Side-chain changes in a designed helical minibinder against a spore coat protein U/FanG domain protein from Tatumella

The target site posed a problem of polarity. Much of it was serine, small and polar, interspersed with acidic side chains, a lone lysine and short stretches of alanine. Such a surface offers few greasy footholds, so a small binder has to find partners for charges and hydrogen bonds while still filling space. The target was a spore coat protein U/FanG domain-containing protein from Tatumella, and the binder was a minibinder of 82 residues. No laboratory measurements entered this account: the structures and the binding effects are all computational predictions.

Target sequence: MFKKSLLLISLSSSLMFTAASHADDTTYTAQATANMNVYLTVLKACSISAGDMNFGSQYSNAGNLSAQATASVVCTKNTPYELSSDSSHDYEMSDSSGNKIAYSLYSDEAASSALTSGTTNTGTGEEQDIKIYGQVSADALKVAPAGDYTDTVLLKIDY
Starting binder sequence: SNEGFSEENREAIERFRRQLRRAIHNGPGITDEALRAVARRFARDYFRDHPDLSEEERARIVARLQEIAEELIAAKRAALAQ

Predicted complex (target, then binder):
């Protein structure tokens, strides 16, 4: 008579499995703790790129010329920095024949602060667009032979 | 005067004078403080590029650049007073 024994095992198994639903209700009655120190060092960094400055196509009698360009600066947030142009540079555009036209760079449209002296700002962690202002005097332009005049100037970030 | 400077240092000093004169001519609103800052910046950059200059030579160059800056500042002030 093997059917009666099978029913008793089945009933006992059913009762045992209803107690097992308590295993999903995990309650912890004791706690042990430890400290883990976590470290990060964020280093200061700056980068710069610049668009071109173009005084355009001009007749030599056009008078004083103004132009502007944009420097794009990214410095770590709250990092003081100084933008400048190279003090050891001649600031002369040249044509293929070696003719030269002098120019000057400023940090403001009113030309009250030379870019070679530097201008200060503070990094935001994001791109900052800084306007650079160029000037060519009527006197320098008036005596320039016809031609295509170029120069390359180094912009600097000190932080 | 530029007497007693090497040829290279004299050329640099004259380049500085040209830069400063052009900055005043092209930017009549430039401040006296900005002109003095140009002198300090020029000296800093020049000494970085010429590390073999003695402390005595550096001091003489700084003094000469400051003298030129004050001469051009005085001339600028005189012109504005006209």
């Amino acid at each position: 008579m093997f059917k009666k024994s099978l029913l008793l095992i089945s009933l006992s198994s059913s009762l045992m499995f209803t107690a097992a639903s308590h295993a999903d209700d995990t309650t912890y009655t004791a706690q042990a703790t430890a400290n883990m120190n976590v470290y990060l060092t964020v280093l200061k960094a700056c980068s710069i790129s610049a668009g071109d400055m173009n005084f355009g196509s001009q007749y030599s009698n056009a008078g004083n010329l103004s132009a502007q360009a944009t420097a794009s600066v990214v410095c770590t947030k709250n990092t003081p920095y100084e933008l400048s142009s190279d003090s050891s540079h001649d600031y002369e555009m040249s044509d293929s024949s070696g003719n030269k036209i002098a120019y000057s760079l400023y940090s403001d449209e009113a030309a009250s602060s030379a870019l070679t002296s530097g201008t200060t700002n503070t990094g935001t962690g994001e791109e900052q667009d800084i306007k650079i202002y160029g000037q060519v005097s009527a006197d320098a332009l008036k005596v320039a032979p016809a031609g295509d005049y170029t120069d390359t100037v180094l912009l600097k970030i000190d932080y | 005067s530029n007497e007693g400077f090497s040829e290279e240092n004299r050329e640099a000093i004259e380049r500085f004078r040209r830069q400063l004169r052009r900055a005043i001519h092209n930017g009549p609103g430039i401040t006296d403080e900005a002109l003095r800052a140009v002198a300090r910046r020029f000296a800093r950059d020049y000494f970085r590029d010429h590390p073999d200059l003695s402390e005595e030579e550096r001091a003489r160059i700084v003094a000469r650049l400051q003298e030129i800056a004050e001469e051009l500042i005085a001339a600028k002030r005189a012109a504005l007073a006209q």

In the starting model, two binder helices and the loop between them covered the site. On helix 1, R15 and Q19 hydrogen-bonded to the target backbone around S87, S88 and H89, R22 paired with target E92, and N26 hydrogen-bonded to target S104. In the loop, I30 packed against target S112. On helix 2, R41 and R44 formed salt bridges with target E82, R41 also reached D158, F42 packed on S87, and D45 paired with K156. Each variant below was built from the running best and compared with it; swaps that ranked worse were discarded.

The first variant combined R15E and N26R, both on helix 1. It ranked far worse, and the model no longer placed the binder with confidence. R15 had contacted target S88, and N26 had touched S104, Y106 and Q135. R15E put a negative charge on a surface already rich in acids, which may have hurt, but the two swaps were not separated.

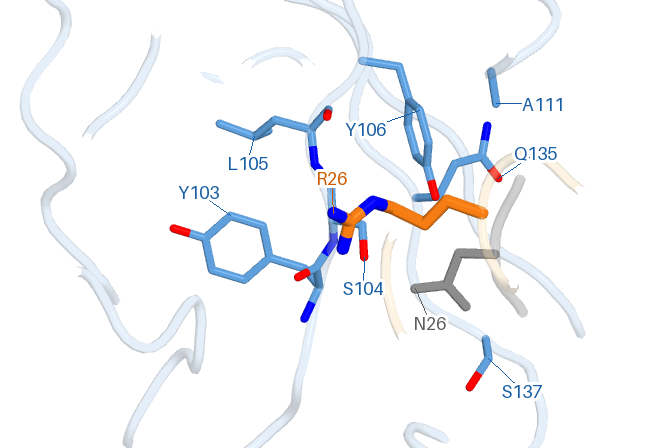
N26R laid onto the earlier design's pose, with the old side chain in gray, the new one in orange and target residues including S104, Y106 and Q135 in blue. In every panel, a dashed line is a polar contact in that particular model; only those that persist from model to model count as bonds in the text.

The next variant carried F42Y, on helix 2. It ranked better, was predicted to be helpful, and became the running best. Both F42 and Y42 packed on target S87. The added hydroxyl perhaps suited the polar surroundings, although no new hydrogen bond appeared at this position. Elsewhere, binder R15 exchanged its hydrogen bond to the S88 backbone for a salt bridge with target D90, and T31 lost a backbone hydrogen bond with S112.

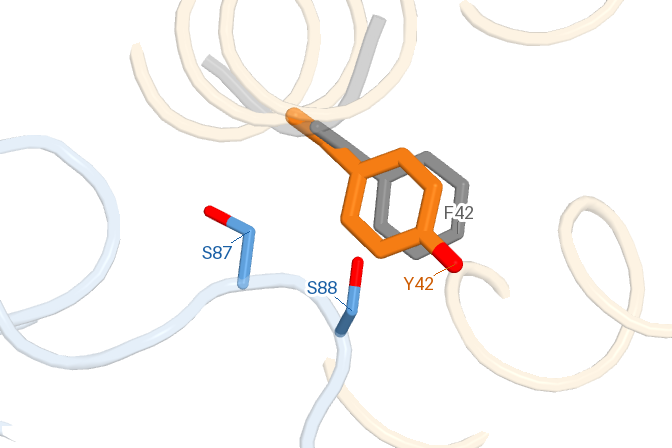
F42Y beside target residues S87 and S88.

R44L, also on helix 2, came next. This variant ranked far worse and is expected to reduce affinity, with no reliable placement of the binder. R44 had formed a salt bridge with target E82. Leucine is uncharged and could not replace that pairing, the likeliest reason for the loss.

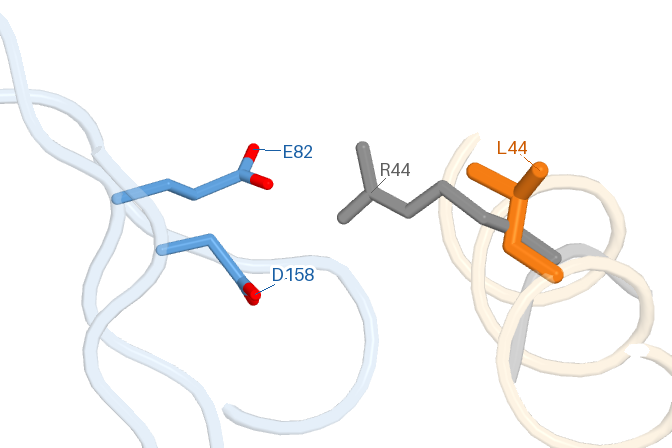
R44L beside target residues E82 and D158.

In the loop, T31N was then tried. The swap was predicted to be harmful: the variant ranked far worse and its docking became uncertain. T31 had made only slight contact with target S112 in the running best, so the contacts do not explain so large an effect.

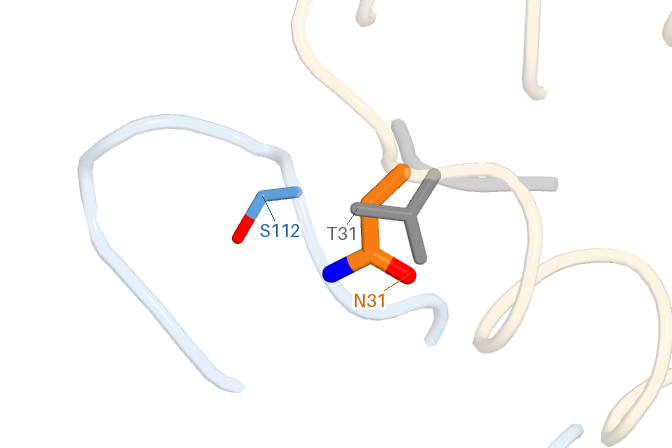
T31N beside target residue S112.

A double variant followed, with I30R in the loop and A34G at the start of helix 2. It ranked far worse, again without a trustworthy pose. I30 had packed on target S112, while A34 had grazed S112, S113 and S117. Arginine would have put a charge where a greasy side chain had sat, and that may have been costly. The share owed to A34G is unknown.

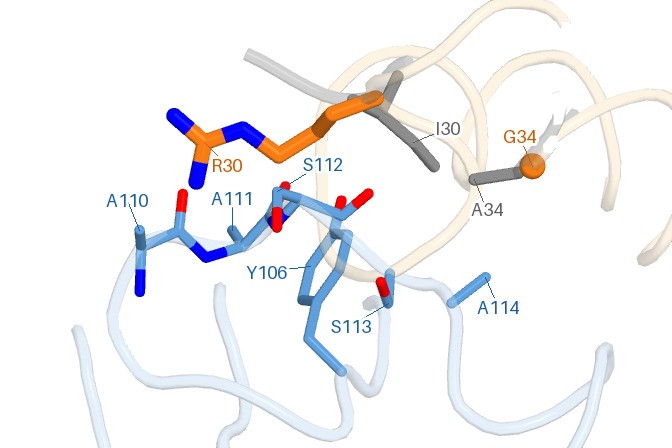
I30R and A34G laid onto the earlier design's pose, near target residues including A111, S112, S113 and A114.

The next swap was R41N on helix 2. This variant ranked far worse and was expected to bind more weakly, its position on the target no longer settled. R41 had bridged to target E82 and D158, hydrogen-bonded to S84, and packed on T116 and S117. Asparagine is shorter and carries no charge, so it probably could not serve both acids.

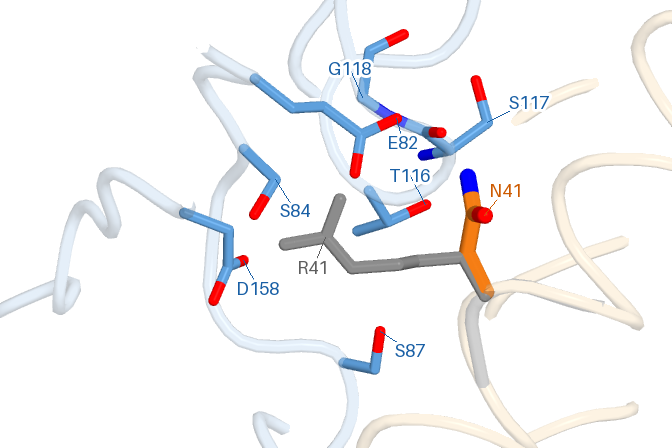
R41N laid onto the earlier design's pose, near target residues including E82, S84, S117 and D158.

N26Y on helix 1 was then paired with A34H on helix 2. The pair ranked far worse, and confidence in the complex was lost. N26 had hydrogen-bonded to target S104 and packed against it; A34 had lightly touched S112, S113 and S117. Both replacements were much larger than the originals, so crowding is a plausible cause, but either swap could have been responsible.

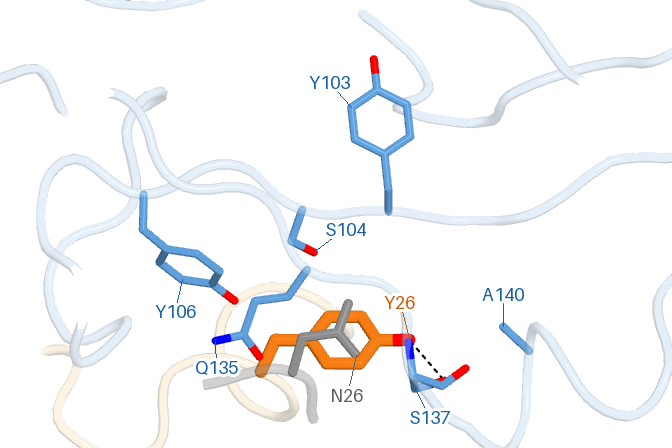
N26Y near target residues including S104, Y106 and Q135.

Another pair joined R22N on helix 1 to A37D on helix 2. Together they were predicted to be harmful, ranking far worse with no dependable pose. R22 had formed a salt bridge with target E92, hydrogen-bonded to the D90 backbone, and packed on E92 and A102. A37 had only brushed S117. Removing the positive charge opposite E92 probably mattered, though A37D cannot be excluded.

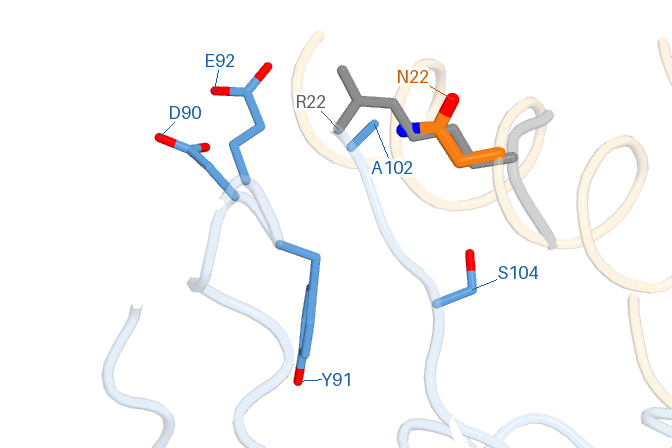
R22N near target residues including D90, E92 and A102.

Position 41 was revisited with R41Q. The variant ranked far worse than the running best, and the binder again lost its confident placement. Glutamine is longer than asparagine but equally uncharged. Its failure alongside R41N suggests that positive charge was needed near target E82 and D158, and that polarity alone was not enough.

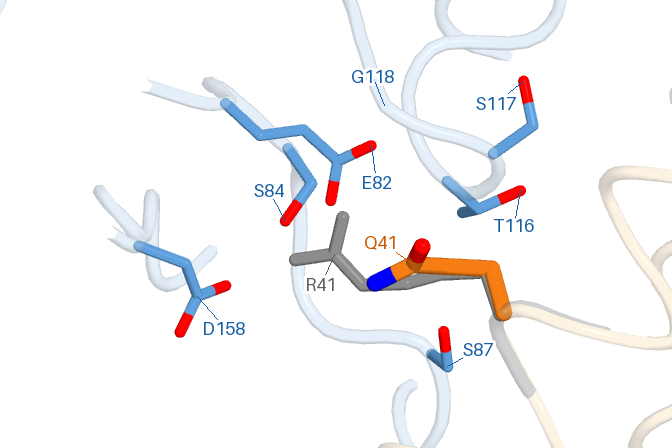
R41Q laid onto the earlier design's pose, near target residues including E82, S84, S117 and D158.

On helix 1, Q19Y was tested. It ranked far worse, with reduced affinity expected and the binding pose unresolved. Q19 had hydrogen-bonded to the target backbone at S87 and H89 and packed on Y91. Tyrosine is bulkier, and it may have been too large for this spot.

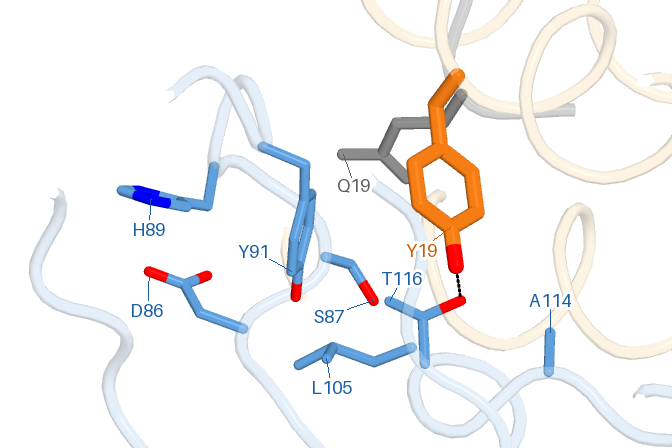
Q19Y near target residues including S87, H89, Y91 and T116.

The following variant combined G29K in the loop with D45E on helix 2. It ranked better, and both swaps entered the running best. K29, like G29, made only slight contact, near target A110, A111 and S112. E45 kept the salt bridge with K156 and the contacts with S87, and added a hydrogen bond to the S87 backbone, despite lying near the like-charged D86 and D158. Binder R15 and T31 also regained their hydrogen bonds to S88 and S112. The longer acid may have helped, but the gain cannot be assigned to either swap.

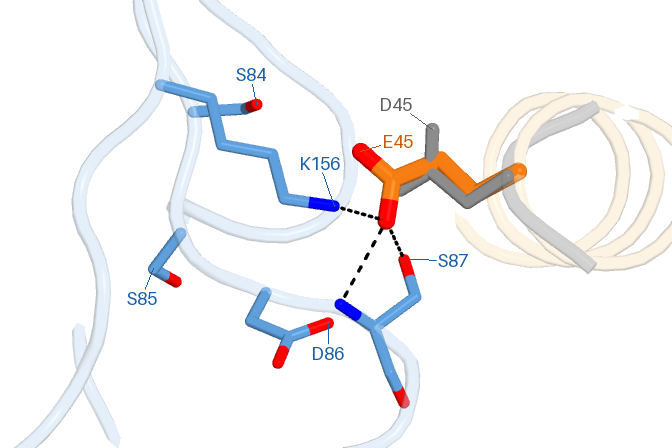
D45E near target residues including D86, S87 and K156.

Position 42 was changed again, this time by Y42R. The variant ranked far worse, and no firm pose remained. Y42 had packed on target S87. An aromatic ring was therefore replaced by a flexible, charged chain, which probably packed less well there.

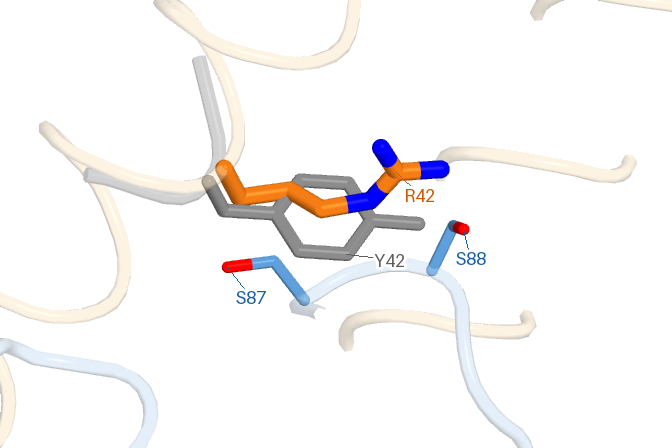
Y42R beside target residues S87 and S88.

Q19H returned to helix 1. It ranked far better, was expected to enhance affinity, and became the running best. Q19's hydrogen bonds to the target backbone at S87 and H89 disappeared. In their place, H19 packed on Y91 and T116 and hydrogen-bonded to T116. Histidine is smaller than tyrosine and still polar, which may be why it was tolerated where Q19Y was not. Nearby, binder I30 now packed on A114, A37 on S117 and V38 on T116, while R15 again lost its hydrogen bond to the S88 backbone.

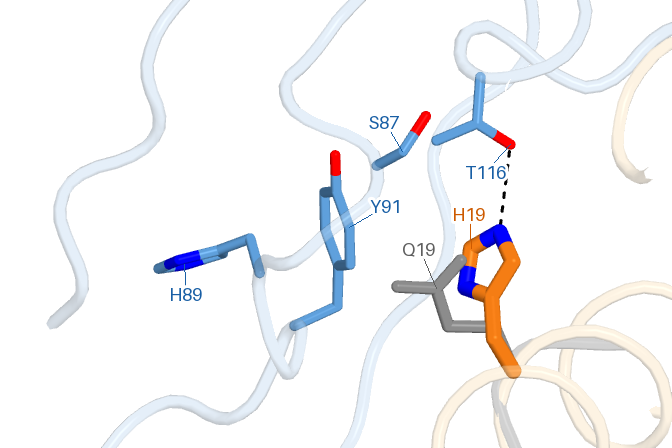
Q19H near target residues S87, H89, Y91 and T116.

Two helix 1 positions were then altered together, H19V and N26W. This variant ranked far worse, with the complex no longer confidently modeled. H19 had contacted target Y91 and T116, and N26 had hydrogen-bonded to S104. Valine's side chain cannot hydrogen-bond, and tryptophan is far larger than asparagine. Either change could account for the loss.

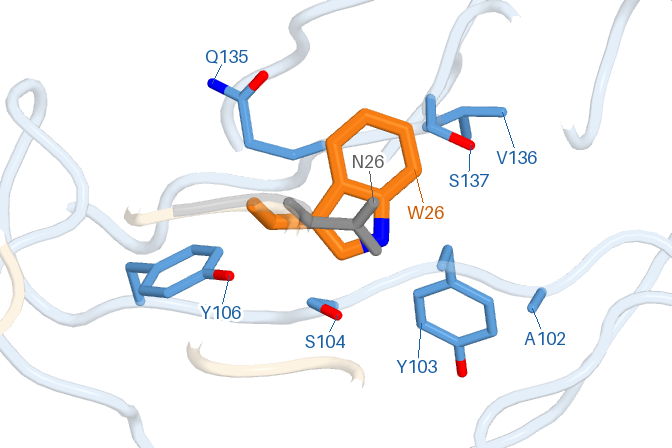
N26W laid onto the earlier design's pose, near target residues including S104, Y106 and Q135.

N26L tested that position alone. It was predicted to be harmful: the variant ranked far worse and its pose could not be trusted. Leucine is nonpolar and could not keep the side-chain hydrogen bond to target S104, which is the simplest reading of the result.

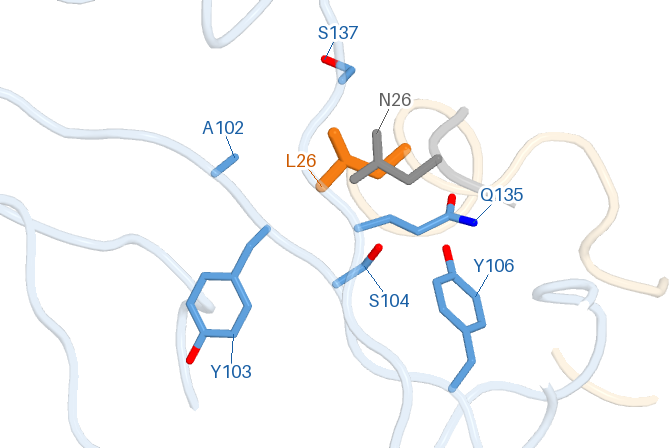
N26L near target residues including S104, Y106 and Q135.

The last swap was R18Y, on helix 1. It ranked far worse, and the predicted complex lost its certainty. R18 had formed a salt bridge with target D90. Tyrosine brings no positive charge to that acid, so losing the pairing probably weakened the modeled interface.

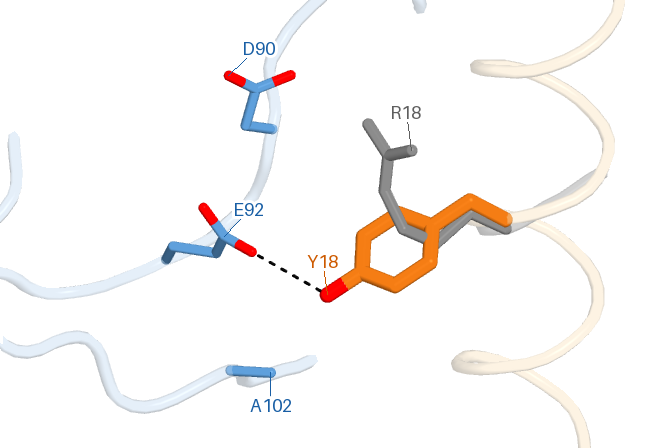
R18Y near target residues D90, E92 and A102.

The overall best was therefore the variant reached with Q19H, which carried F42Y, G29K, D45E and Q19H together. It ranked far better than the starting design, and its interface was confidently predicted.

Final binder sequence: SNEGFSEENREAIERFRRHLRRAIHNGPKITDEALRAVARRYAREYFRDHPDLSEEERARIVARLQEIAEELIAAKRAALAQ

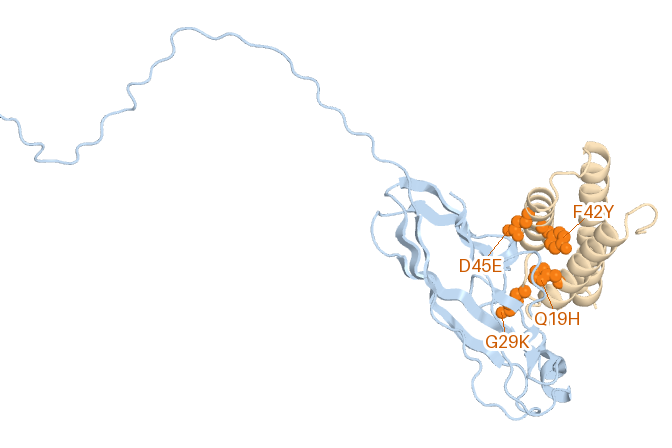
The whole final complex, with the target in pale blue, the binder in pale orange and the side chains that differ from the start as orange spheres.

Overall, the predictions favored a binder that met this target's acids with arginine. R41 and R44 faced E82, with R41 also reaching D158, and R18 lay opposite D90; uncharged swaps at each ranked far worse. R22 opposite E92 probably belonged with them, although it was tested only alongside A37D. Position 26 favored a small polar side chain able to hydrogen-bond to S104: leucine failed alone, and larger residues failed in combinations. Position 19 favored histidine over glutamine and tyrosine. Position 42 favored an aromatic residue against S87, with tyrosine ahead of phenylalanine and arginine poor. An acid at position 45 suited K156, though the benefit of glutamate over aspartate was never separated from G29K. In the loop, T31 was best left alone for reasons the contacts did not show, and a greasy I30 seemed preferable to arginine, with A34G clouding that test. The main things to avoid were removing positive charge opposite the acids and placing bulky or greasy side chains beside S104.